Mutating a nanobody against the putative cysteine protease YraA

The target was YraA, a putative cysteine protease, and the binder was a 120-residue nanobody (VHH). Residues are numbered sequentially along each chain shown, not by an antibody scheme.

Target sequence: MKILMVLTSHDQLGNTGKLTGFWLEEFAAPYYVFKDAGAEITLASPKGGQPPIDPKSDEPANQTEAMARFKGDPAAQKELANTVMLSDVKADGFDTVFYPGGHGPMWDLVNDRNSIALIESFYNAGKPVAAVCHAPGVLRKVTYQGQPLVKGKRVTGFANSEEEAVHLTEVVPFLVEDELKRLGGHYEKAGDWADFTIVDGRLITGQNPASSTSAAKELLKLLNA

Starting nanobody: QVKLQQSGGGLVQPGGSLRLSCAASESLDIHTAMGWYRQAPGNQRELVATINFFGRAKYADSVKGRFTISRDNAKNTVYLQMNNLEPGDTAVYYCNLMISLEGGGTEDYWGQGTQVTVSS

Modelled complex:
């Protein structure tokens, strides 16, 4: 199995003066789910090199077993430090794509022409696409057969209530829940911070960081079917 | 300063259950984790379970499958449900609040401690 993971290159949390990036657990948990299944993993980002980690995701309060494993894994750290430029990646080389979230994607990946085209290439080729947390927002400009890819699909993503709980409703360029609904998606959620993943055919979405492992496992089930 | 008020505990027979509670005096946020530690006489204080703002829990191997940590954000309270208690679970249980600081580092706050005794 060849799995592509796409990470944000964006580190500015709007105009707040604070840093952001990808949420470390949303990379680490899926990465080791895939690695332990024997998958060949490629990491890409719009700028290549080291994608910015959201500093909040790496605070002592937010440490996880997968993150601890990553911190003890120099080979994985080297891969993350040397991500491939997104413009150099084609869907033909991979069986699927997984988008970790965090707030960073909201400012770069959601508008990145290479990311949009890449997702369309995966989906048109019949290959699964997965995204968790804020990353379902990367689907907002993706089309399939002349319509928004999410139209008529069961989807989830970072809930409006979750964005309010972290006090960033007025900071993000758009609310993931609202945008998926506006595009005709059948948005569903569980409670705040619940492990919740939706599989609708070849589209897998997870609500928040707690969904990282579940989304990765559901993706493997599709690949092994 | 944040204050942690513990409740629960007591004497129970092996195989019994207890529920511990710990209420924080202030609202918690994304920078915080809460947890339970325990200390038996002659031993170091050891981790039992932690839970972060997002509900992600970690457990010591010795309590996995028997203990469940949870939090109620509306009440700023963390709970430890302890099932199938064994004599080895006898200890003083301490609630902990850890706050991540800008620039690295942490601040830790501790509850007053609650005795749990498992004896026939």
């Amino acid at each position: 199995m060849k799995i592509l993971m796409v990470l944000t290159s964006h580190d500015q949390l709007g105009n707040t003066g604070k840093l952001t990036g990808f949420w470390l657990e949303e990379f680490a948990a899926p990465y080791y789910v895939f690695k332990d299944a024997g998958a060949e993993i490629t990491l890409a980002s719009p700028k290549g090199g080291q994608p910015p980690i959201d500093p909040k995701s790496d605070e002592p309060a937010n440490q996880t077993e997968a993150m601890a494993r990553f911190k003890g894994d120099p080979a994985a750290q080297k891969e993350l430090a040397n991500t491939v430029m997104l413009s150099d990646v084609k869907a033909d080389g991979f069986d699927t794509v997984f988008y970790p979230g965090g707030h960073g994607p909201m400012w770069d990946l959601v508008n990145d022409r290479n990311s949009i085209a890449l997702i369309e290439s995966f989906y048109n080729a019949g290959k699964p696409v997965a995204a968790v947390c804020h990353a379902p927002g990367v689907l907002r400009k993706v089309t399939y057969q002349g319509q928004p890819l999410v139209k008529g699909k069961r989807v989830t993503g970072f809930a409006n209530s979750e964005e309010e709980a972290v006090h960033l409703t007025e900071v993000v360029p758009f609310l993931v829940e609202d945008e998926l609904k506006r595009l005709g998606g059948h948005y569903e959620k569980a409670g705040d911070w619940a492990d919740f993943t939706i599989v609708d055919g070849r589209l897998i979405t997870g609500q928040n960081p707690a969904s990282s492992t579940s989304a990765a496992k559901e993706l493997l089930k599709l690949l092994n079917a | 300063q944040v204050k942690l008020q513990q409740s629960g505990g007591g004497l129970v027979q092996p195989g019994g259950s207890l529920r511990l509670s710990c209420a924080a005096s202030e609202s918690l946020d994304i920078h915080t984790a809460m947890g339970w530690y325990r200390q038996a006489p002659g031993n170091q204080r050891e981790l039992v379970a932690t839970i972060n703002f997002f509900g992600r829990a970690k457990y010591a191997d010795s309590v996995k499958g028997r203990f469940t940590i949870s939090r109620d954000n509306a009440k700023n309270t963390v709970y430890l449900q302890m099932n199938n208690l064994e004599p080895g679970d006898t200890a003083v249980y301490y609630c902990n609040l850890m706050i991540s600081l800008e620039g690295g580092g942490t601040e830790d706050y501790w509850g007053q401690g609650t005795q749990v005794t498992v004896s026939s």

The site on YraA included a loop running from E59 to T64, the loop tryptophans W23 and W193, and the helical residues E25, K56, A165, V166 and P209. The nanobody approached it with all three binding loops, CDR1, CDR2 and CDR3. Each trial mutated the current lead and was compared with it. All structures were predictions, and the effects on binding were computed from them, not measured.

1. S100F, in CDR3, gave a much poorer predicted binder than the starting design. The serine had rested against target E59 and P60 and formed a hydrogen bond to the backbone of A61. Phenylalanine has no hydroxyl and may have been too bulky so close to the loop, although the variant could not be placed reliably enough to show this. The starting design remained the current lead.

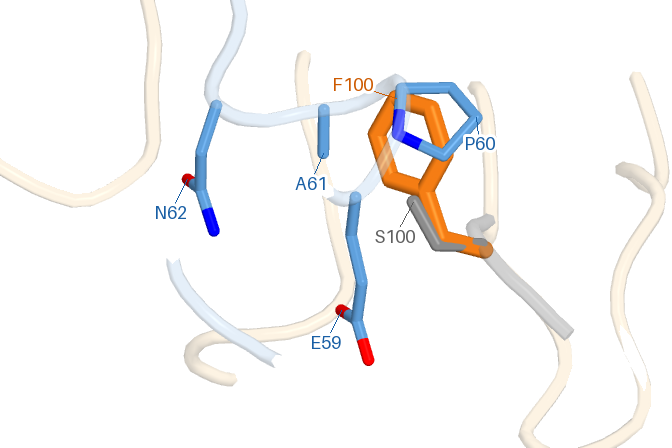
S100F is overlaid on the earlier pose, with the old side chain in gray, the new one in orange and target E59, P60, A61 and N62 in blue. These views use one predicted model apiece and draw its polar contacts as dashes; only those that persist from model to model count as bonds in the text.

2. With F53W, in CDR2, predicted affinity was lower. The phenylalanine had packed against target W193, whereas the variant yielded no trustworthy pose. The larger indole may have fitted that space less well, and F53 was retained.

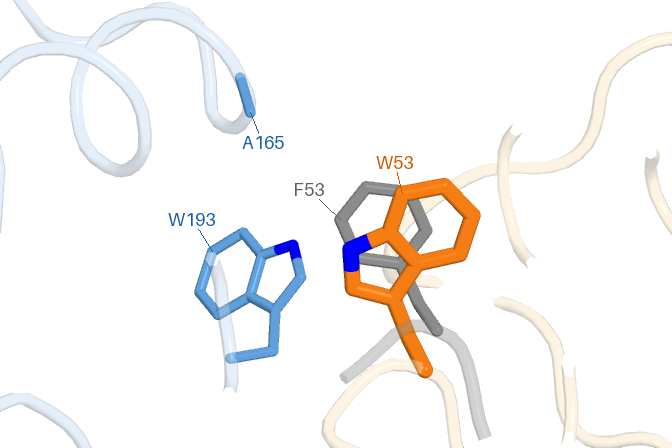
F53W is shown beside target A165 and W193.

3. F54M, at the next CDR2 position, made predicted affinity much higher. The phenylalanine had lain against target W23 and W193; methionine kept W23 and, in place of W193, reached E25, N62, P209 and A210. A flexible, unbranched side chain can follow an uneven surface that a rigid ring cannot, which may explain the gain. This variant became the current lead.

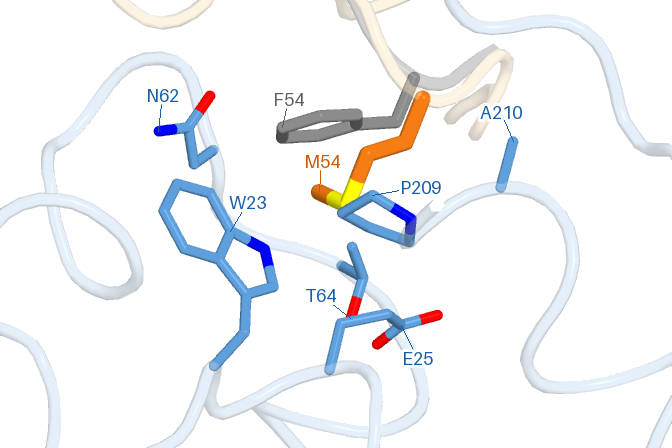
F54M is shown on the new pose among target W23, E25, N62, T64, P209 and A210.

4. G55L, also in CDR2, produced a better predicted binder. Glycine had made no lasting contact, while leucine packed against target W193, whose broad indole suits a hydrophobic partner. Binder N52 also gained a hydrogen bond to the backbone of target A61. These gains apparently outweighed the loss of packing between binder I30 and target V166 and between binder M54 and target P209. The mutation was carried forward.

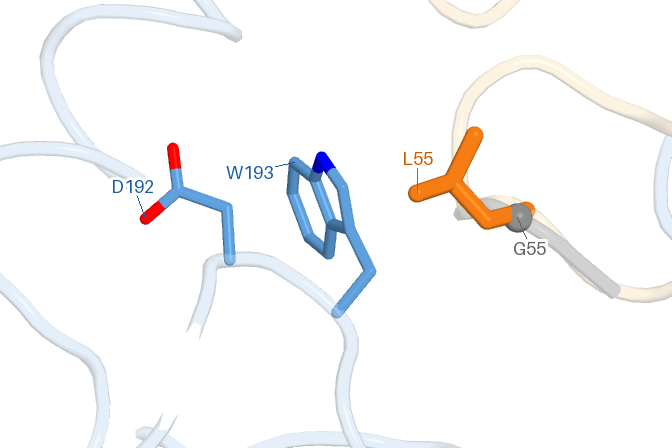
G55L is shown on the new pose with target D192 and W193.

5. F53I and G105H together left predicted affinity much lower. In the current lead, binder F53 touched target A165 and W193, but isoleucine kept only W193. In CDR3, G105 had grazed target P60, and histidine found no consistent partner. Binder N52 lost its hydrogen bonds to target A61 and N62, and binder M54 exchanged target W23 for P209 and A210. Disruption around CDR2 was a plausible cause, but neither mutation was tested alone. Both were discarded.

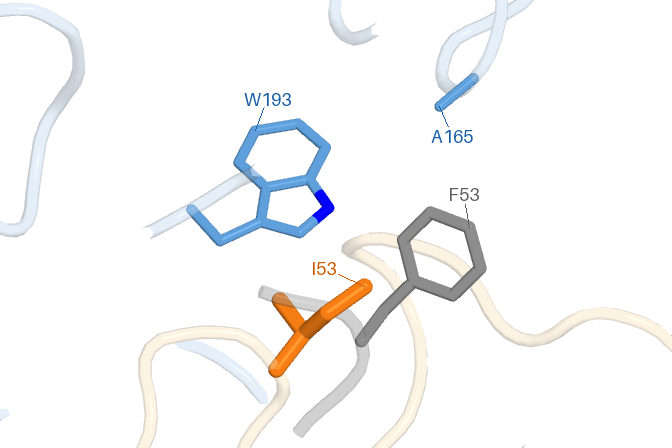
F53I is shown with target A165 and W193.

6. The pair M54F and S100T made a poorer predicted binder. Phenylalanine met the same target residues as methionine did in the current lead: W23, N62 and W193. Threonine kept target E59 but lost the serine's packing on P60 and its hydrogen bond to the A61 backbone, perhaps because the added methyl group turned the hydroxyl away. Binder I30 gained packing on target K56 and V166 but lost its backbone hydrogen bond to N62. The cost could not be divided between the mutations, and neither was kept.

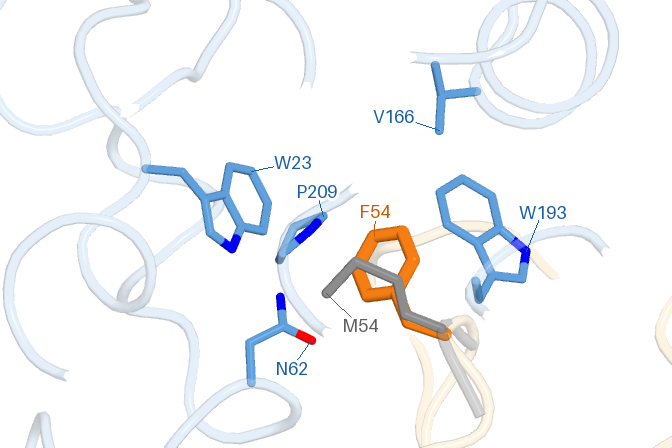
M54F is shown among target W23, N62, V166, W193 and P209.

7. When H31S in CDR1 was combined with G105E in CDR3, predicted affinity was higher. Histidine had packed against target K56 and E59 and hydrogen-bonded to E59. Serine formed hydrogen bonds to both, as suits a small hydroxyl that can accept from lysine and donate to glutamate. Binder E105, like the glycine before it, only brushed target P60. The visible change was thus at position 31, but a contribution from the new charge could not be excluded. Both mutations entered the current lead.

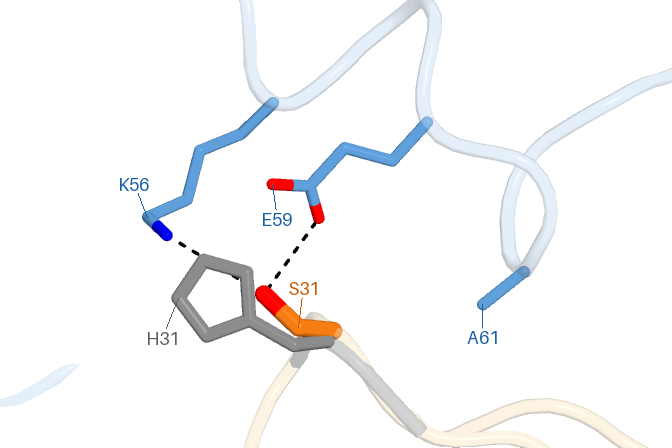
H31S is shown with target K56, E59 and A61.

8. M54F, this time alone, lowered predicted affinity. Methionine now lay against target W23, W193 and P209, and phenylalanine kept the tryptophans but touched N62 instead of P209. Binder I30 also shifted from target W23 to V166. The result agreed with trial 3 and suggested that fit mattered more here than pairing one aromatic ring with another. M54 stayed.

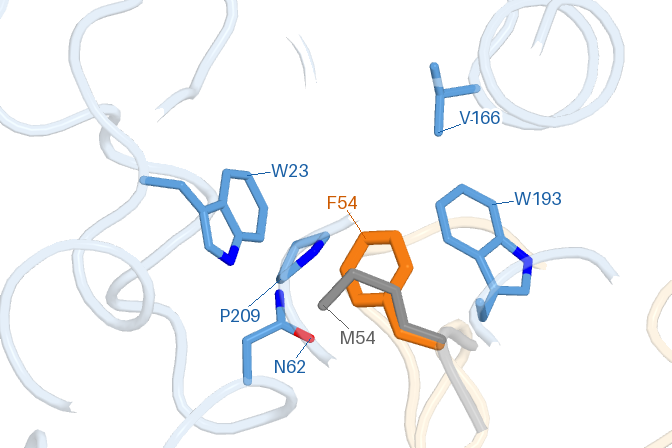
The single mutation M54F is shown with target W23, N62, V166, W193 and P209.

9. F53M with R56L, both in CDR2, gave a far poorer predicted binder. Methionine kept the contact with target A165 but replaced the ring's packing on W193 with a backbone hydrogen bond. Arginine had formed a salt bridge with target E25 and packed against T64, whereas leucine merely skimmed Q63 and T64. Losing the charge pair was probably costly, though the missing ring may also have mattered. The current lead was unchanged.

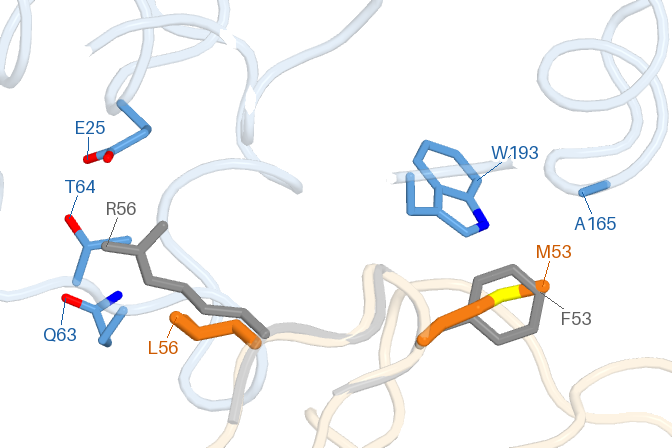
F53M and R56L are shown with target E25, Q63, T64, A165 and W193.

10. After S31R, predicted affinity was lower. The serine's hydrogen bonds to target K56 and E59 disappeared, and arginine made only glancing contact with E59 and A61. Binder F53 also lost its packing on target A165. Although arginine can pair with glutamate, it may have been too long here, or repelled by target K56. Serine was retained.

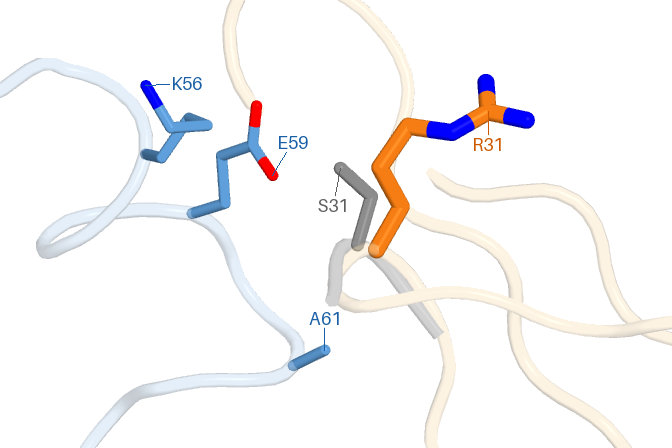
S31R is shown beside target K56, E59 and A61.

11. The reversion L55G resulted in a much poorer predicted binder. The leucine's packing against target W193 vanished, and glycine offered nothing in its place. With no other contact changes evident, this supported the inference from trial 4 that covering W193 was valuable. L55 remained in the current lead.

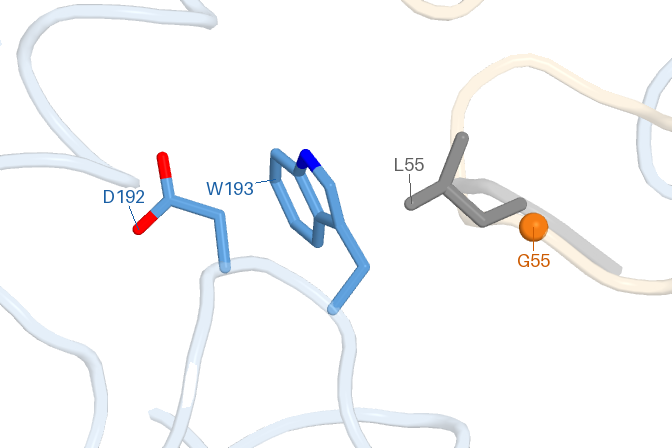
L55G is shown with target D192 and W193.

12. Combining M54N and K58N in CDR2 made predicted affinity far lower. Methionine had packed among target W23, W193 and P209, and lysine had hydrogen-bonded to the backbone of target Q63. The variant's placement was too uncertain for new contacts to be read. Asparagine is polar for the first role and short for the second, so either mutation could have been responsible. Neither was adopted.

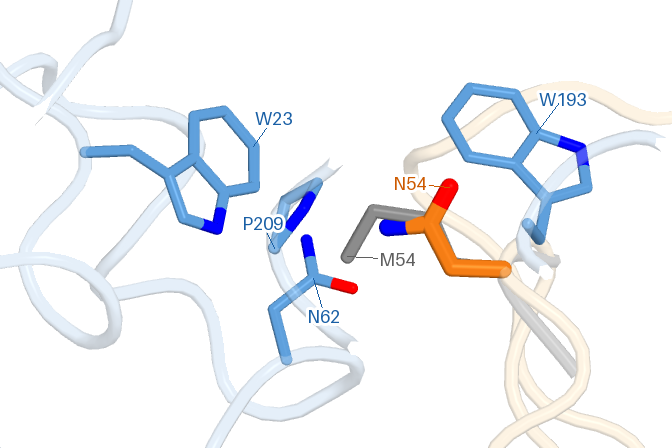
M54N is overlaid on the earlier pose with target W23, N62, W193 and P209.

13. G104D, in CDR3, left predicted affinity essentially unchanged. Glycine had been in marginal contact with target P60, and aspartate only brushed D58 and P60. The position seemed too peripheral for the added charge to matter much, and the current lead kept its glycine.

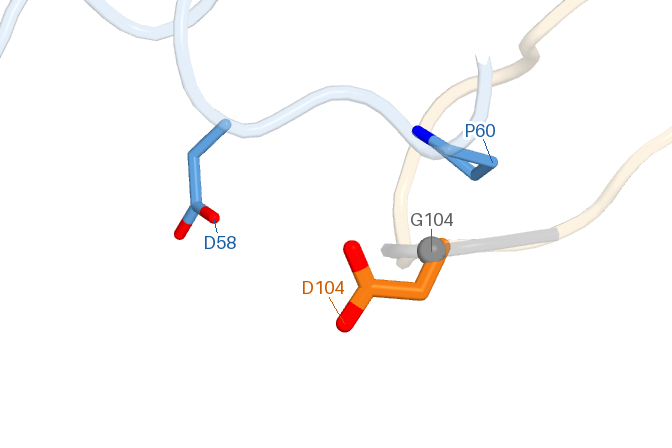
G104D is shown near target D58 and P60.

14. L55I yielded a much poorer predicted binder. Leucine had packed on target W193, but its isomer made no sustained contact with the target. Binder N52 traded its hydrogen bonds to target A61 and N62 for one to the Q63 backbone, and binder F53 exchanged target A165 for W23. Isoleucine branches closer to the backbone, which may have both limited its reach and shifted CDR2. Leucine was kept.

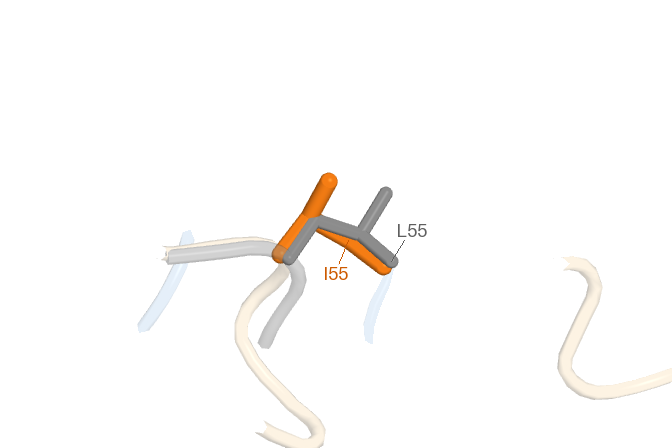
L55I is shown with the old binder laid onto the new pose.

The best design was the one reached in trial 7. It carried H31S, F54M, G55L and G105E, its interface was modelled with confidence, and its predicted affinity was much higher than that of the starting nanobody.

Final nanobody: QVKLQQSGGGLVQPGGSLRLSCAASESLDISTAMGWYRQAPGNQRELVATINFMLRAKYADSVKGRFTISRDNAKNTVYLQMNNLEPGDTAVYYCNLMISLEGGETEDYWGQGTQVTVSS

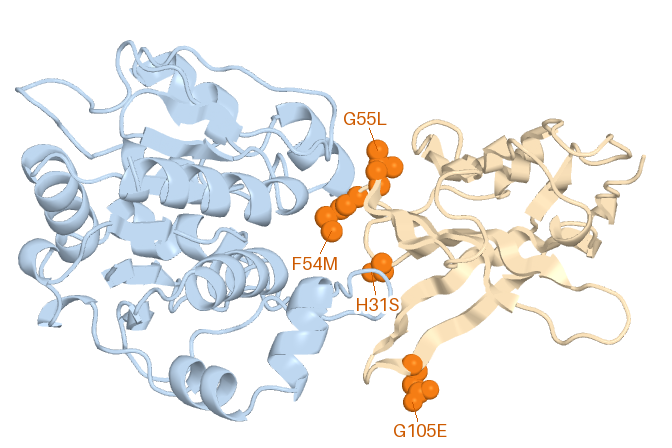
The whole final complex is shown with the target in pale blue, the binder in pale orange and the side chains that differ from the start as orange spheres.

Taken together, the predictions favored a hydrophobic stretch of CDR2 shaped to the target's tryptophans: phenylalanine at binder position 53 against A165 and W193, flexible methionine at 54 against W23, W193 and P209, and leucine at 55 against W193. Hydrophobicity alone was not enough, since tryptophan at 53, phenylalanine at 54 and isoleucine at 55 each lowered predicted affinity.

Around that patch, the predictions favored small hydroxyl side chains, with binder S31 bonding to target K56 and E59 and binder S100 to the backbone of target A61. The best design also kept binder R56 paired with target E25, and binder N52 and K58 hydrogen-bonded to the target loop from A61 to Q63, although R56 and K58 were changed only alongside other residues and N52 was never mutated. Peripheral binder positions 104 and 105 appeared to tolerate acidic residues. The changes to avoid, by these predictions, were bulky side chains at 31 and 100, loss of the leucine at 55 and, less certainly, a short polar residue at 54 or removal of the positive charge at 56.